Minibinder design against a Microbacterium pyridoxamine 5'-phosphate oxidase family protein

Target sequence: MTAAHAPAHTRFADALDATQAQSLREILGAGRLLSLSTVTRHGEAHINTAFFTFSDDFTLYLLSPPSTEHARNAAANPSAAIAVFDSHQTHATRRGAQLFGRLDEIQPEEAESALACFRDRFPDVAEPGQAYGDFARARGVALYAFRPTRAKLFDEALLITDGYVEVALDC

Starting binder: SDEEAEIAKLDAEFLRELERRVEAFAMARGIFNLDLDDYGDENREALREFAQEQIDEMARARGGDPEAYRERFRDFVERLR

The site combines target strands carrying T49, F51 and L63 with a hydrophobic patch at F118, F122 and V125, bordered by D124 and R139. The binder's first helix lies against this patch, and the following loop pairs its backbone with target F51 and T49. All structures and binding effects here are computational predictions, with no experimental measurement behind them.

Each mutant is made from and compared with the incumbent, the best design so far. Residues belong to the binder unless labelled as the target's.

1. N33Y is a poorer predicted binder than the start. In the loop, N33 hydrogen-bonds to target S64, and a bulky ring may be unable to reproduce that short polar link. The mutant has no reliable pose to confirm this.

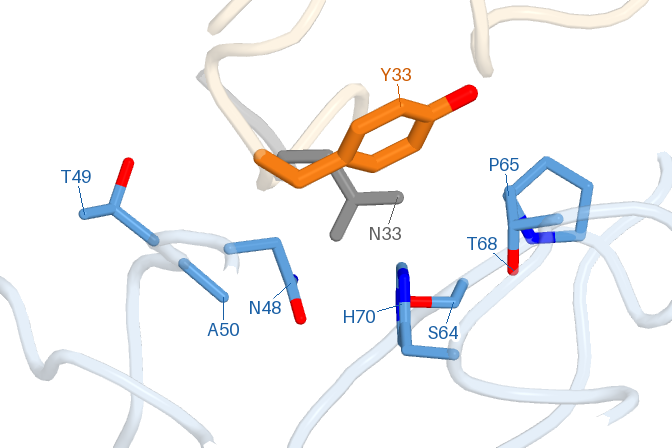
N33Y near target T49, S64 and H70, with the old side chain gray, the new one orange and target residues blue. Throughout, dashed lines are the polar contacts of just the one model drawn; a bond that most other predictions lack is treated as absent in the text.

2. N33S comes out far behind in the prediction and cannot be placed with confidence. Serine is polar but shorter than asparagine, so in this arrangement it may not reach target S64.

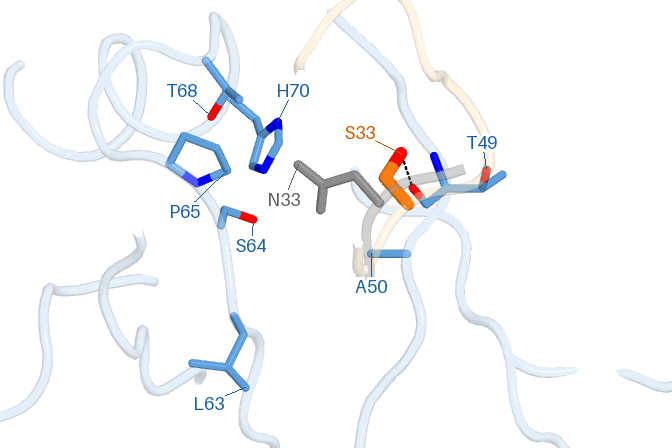
N33S with target A50, S64 and H70.

3. A28M is a much poorer predicted binder, with an uncertain pose. A28, late in the first helix, only grazes target D124, V125 and their neighbours. There may be too little room for methionine.

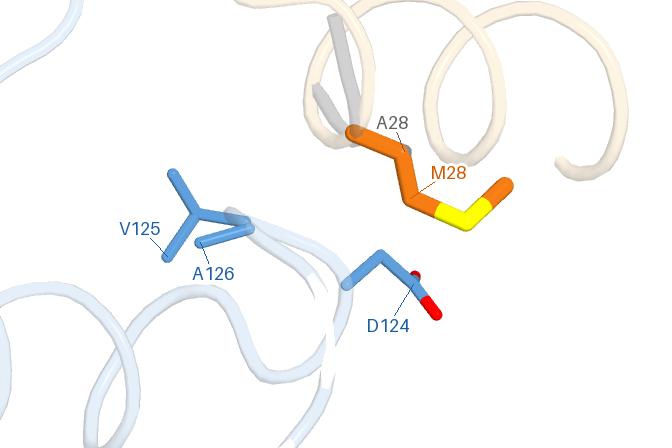
A28M laid onto the earlier design's pose, with target D124, V125 and A126.

4. L34N falls far behind in the prediction and yields no dependable pose. L34 rests on target T49 and pairs backbones with it. Asparagine could still offer that backbone, which suggests that the hydrophobic side chain matters too.

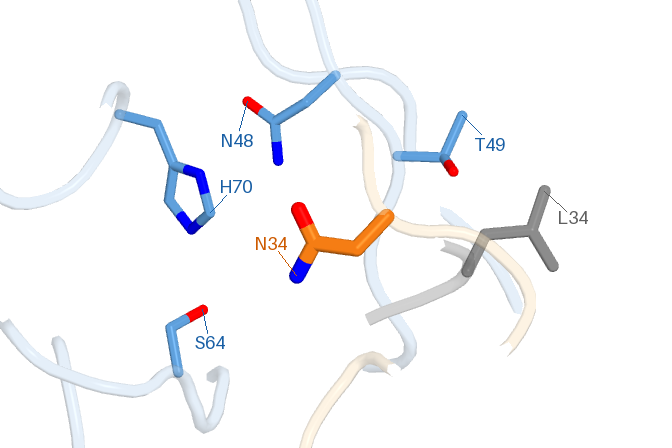
L34N with target N48, T49 and H70.

5. L15Y, R29N and F32Y together make a better predicted binder, which becomes the incumbent. In the first helix, Y15 reaches target H88 where leucine had no stable contact, and N29 withdraws from target R139, removing a pairing of like charges. In the loop, Y32 keeps the backbone bond to target F51, packs on target L63, V125 and V141, and hydrogen-bonds to target R139.

The pose shifts, bringing E23 against target R32 and F122 and A26 against target F51, while N33 loses its bond to target S64. Trading repulsion for a hydrogen bond plausibly helps, but no single replacement can be credited.

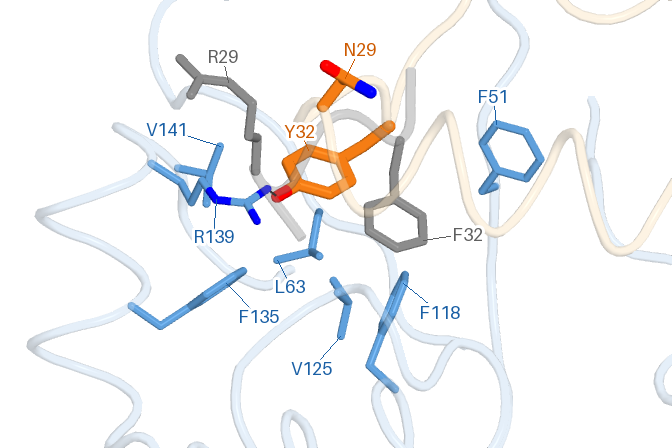
F32Y and R29N with target F51, L63, R139 and V141.

6. The mutant with A28H, L34I and D35W is a far poorer predicted binder and has no trustworthy pose. Histidine adds bulk near target D124, isoleucine reshapes the side chain lying on target L33 and T49, and tryptophan removes an aspartate that hydrogen-bonds to target T49. Any of these could be responsible.

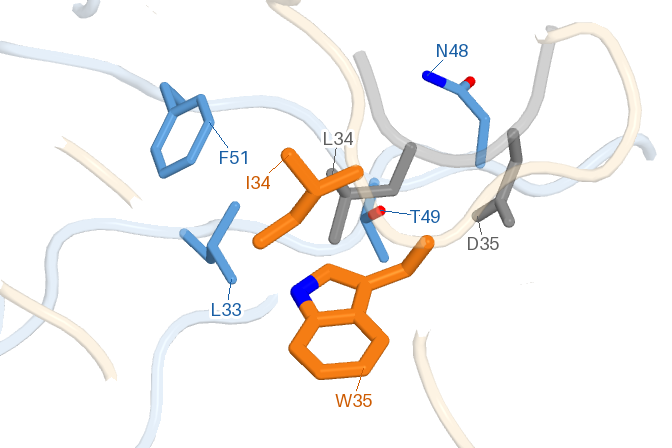
L34I and D35W with target L33, N48, T49 and F51.

7. E23A comes out far ahead in the prediction and is the new incumbent. The glutamate forms a salt bridge with target R32 and lies on target F122, while alanine packs on target R32 and F51. The pose shifts again: R16 gains a salt bridge to target D86, and R20 packs on target R32 despite their like charges, while M27 loses some contacts. A small nonpolar residue probably seats the helix better on this aromatic surface, outweighing the lost salt bridge.

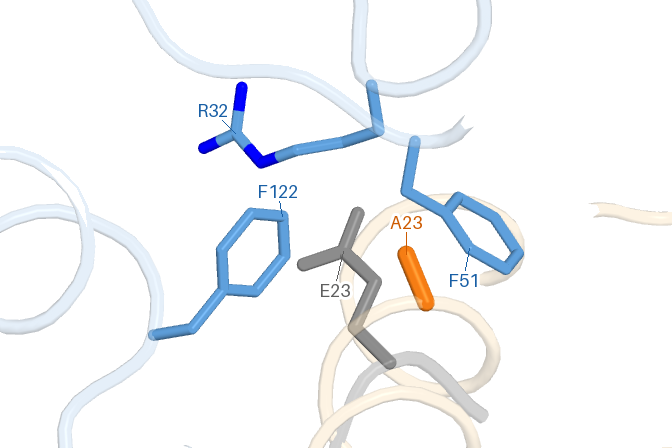
E23A with target R32, F51 and F122.

8. Combining Y15L, E19M and D35F gives a much poorer predicted binder. L15 still touches target H88, and M19 packs on target R32, which glutamate only brushed. F35 lies on target T49 but gives up the aspartate's hydrogen bonds there and its contact with target N48. That polar loss is a possible cause, though it is not isolated.

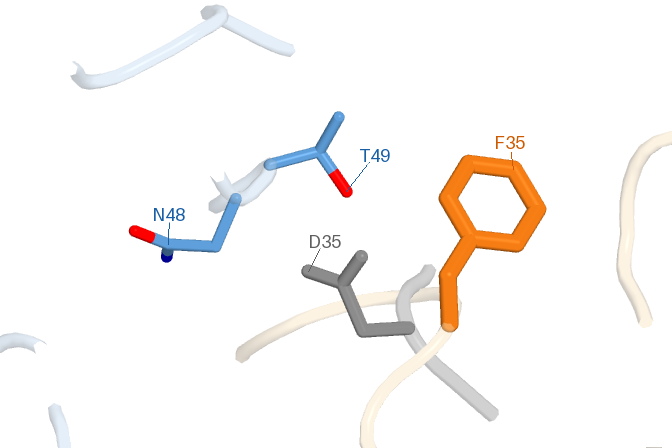
D35F with target N48 and T49.

9. E19D, A26I and D35N together land far behind in the prediction, without a credible pose. They shorten an acid near target R32, enlarge an alanine that sits on target F51, and neutralize the aspartate beside target N48 and T49. Crowding at position 26 is one possible explanation.

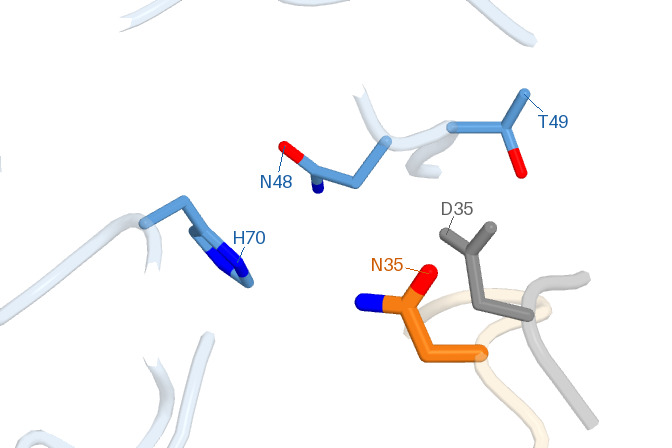
D35N with target N48, T49 and H70.

10. I31N is a far poorer predicted binder. Both the old and new residues make only glancing contact with target F51, so local contacts do not explain the result. L34 and D35 lose hydrogen bonds to target T49, hinting that isoleucine helps shape the loop.

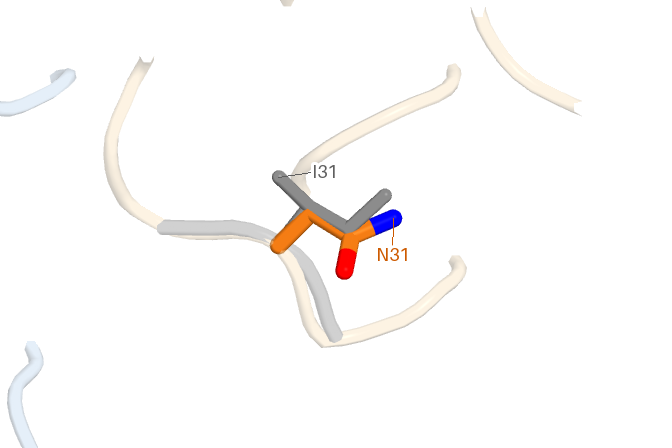
I31N, with no target residue close enough to be drawn.

11. G30W comes out behind in the prediction. Tryptophan packs on target R139, which glycine hardly reaches, and D11 and E19 gain contacts. However, A28 leaves target D124, and L34 loses a backbone bond to target T49. The turn out of the helix may need glycine's conformational freedom.

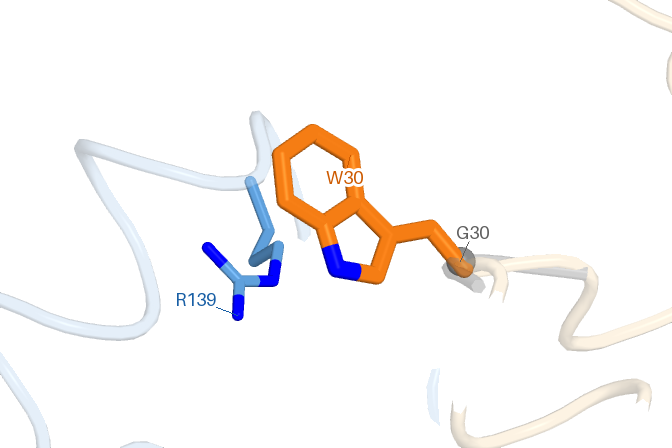
G30W with target R139.

12. With Y32I, the design is a much poorer predicted binder. Isoleucine retains the backbone bond to target F51 and the packing on target L63, and it touches target S64, but it loses target V141 and the hydrogen bond to target R139. The ring's reach and its hydroxyl are the likely missing features.

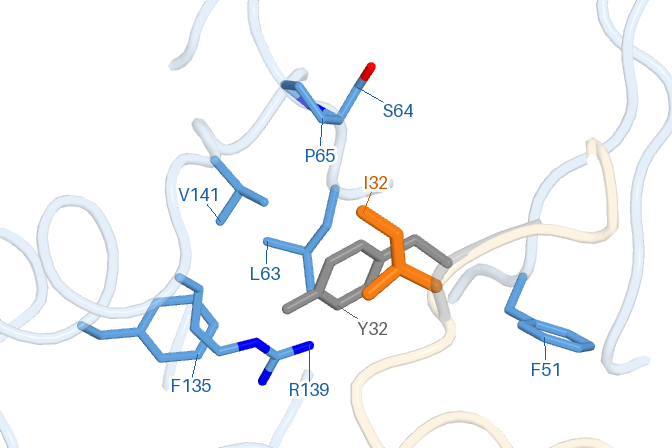
Y32I with target F51, L63, R139 and V141.

13. A23L drops far behind in the prediction. Leucine touches the same target residues as alanine, R32 and F51, but R20 stops packing on target R32 and D35 loses contacts with target N48 and T49. Since alanine beats both glutamate and leucine, small size appears to matter more than hydrophobicity.

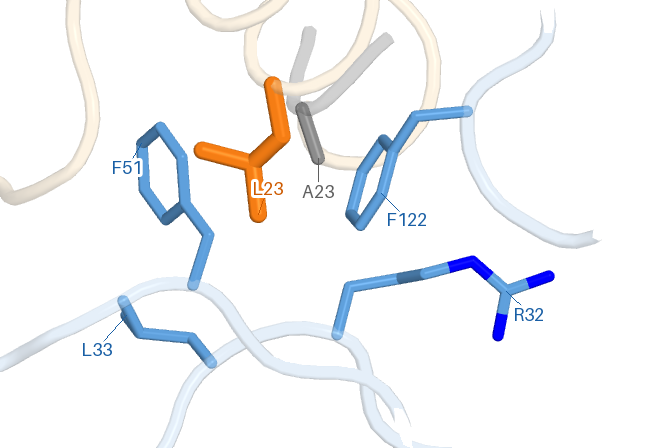
A23L with target R32, F51 and F122.

14. Y15L, N33F and D35F make a far poorer predicted binder whose placement is uncertain. The mutant removes the ring at target H88 and adds rings to the loop, where N33 lightly touches target T49 and A50 and D35 makes hydrogen bonds. It shares Y15L and D35F with mutant 8, but neither mutant separates their effects.

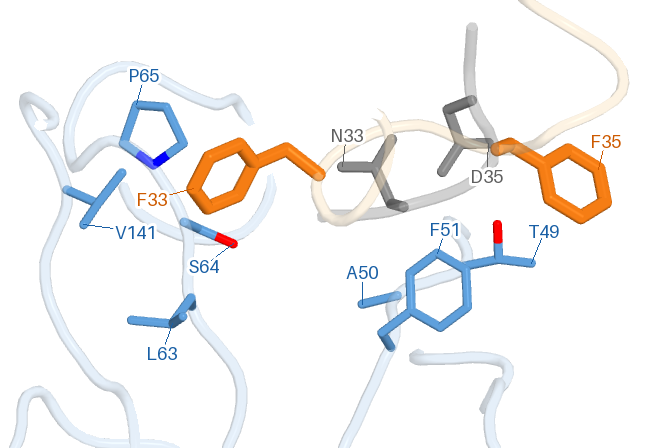
N33F and D35F with target T49, A50 and F51.

15. N33S comes out ahead in the prediction and takes over as the incumbent. Serine packs on target A50, which asparagine only skimmed. E19 gains a hydrogen bond to the backbone of target R32 and packs on target L33, and A23 reaches target F122, although L34 and D35 lose some hydrogen bonds to target T49.

The same replacement fares very differently in mutant 2. There, asparagine had a bond to target S64 to lose. Here that bond is already gone, and a smaller residue may simply fit better.

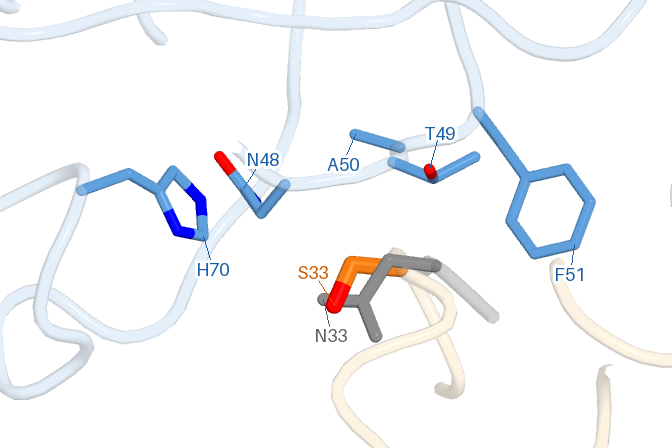
N33S with target T49, A50 and F51.

16. K9Q, M27L and D35Y yield a much poorer predicted binder with no reliable pose. K9 is marginal, just touching target T90, but M27 spans target F51, F118, F122 and V125, and D35 hydrogen-bonds to target N48. Branched leucine may fit the patch less well than flexible methionine, or the aspartate may be missed.

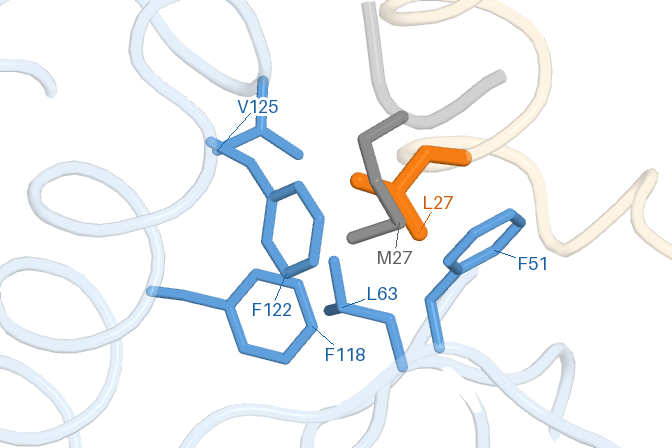
M27L with target F51, F118, F122 and V125.

The best design is mutant 15, which carries L15Y, E23A, R29N, F32Y and N33S. It is a far better predicted binder than the start, and its interface is modelled with confidence.

Final binder: SDEEAEIAKLDAEFYRELERRVAAFAMANGIYSLDLDDYGDENREALREFAQEQIDEMARARGGDPEAYRERFRDFVERLR

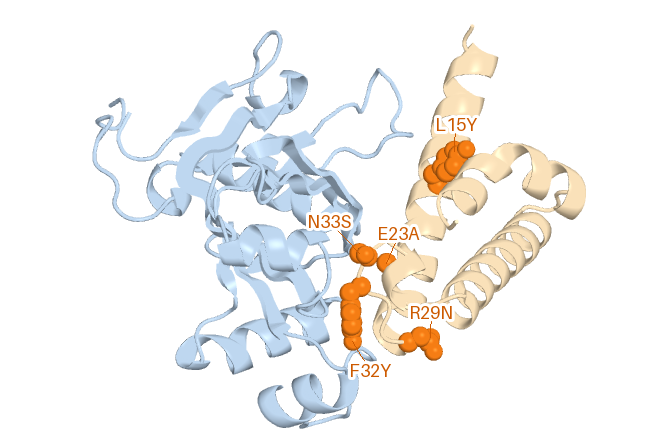
The final complex, with the target pale blue, the binder pale orange and side chains that differ from the start as orange spheres.

The predictions favor a helix that sits close against target F51 and F122, with alanine at position 23 and M27 filling the hydrophobic patch. Alanines at 26 and 28 complete that face, though 26 and 27 are changed only in combinations. In the loop, they favor Y32 and L34 pairing backbones with target F51 and T49, with the tyrosine also bonding to target R139. Serine suits position 33 in the final pose, and G30 and I31 are worth keeping despite their sparse contacts.

Around this core, Y15 meets target H88, R16 pairs with target D86, E19 bonds to the backbone of target R32, and D35 bonds to target N48. Every mutant lacking D35 is a far poorer predicted binder, though each has other replacements too. The predictions argue against bulk at 23, 28, 30 and 33, against asparagine at 31 or 34 and, less certainly, against a positive charge at 29 beside target R139.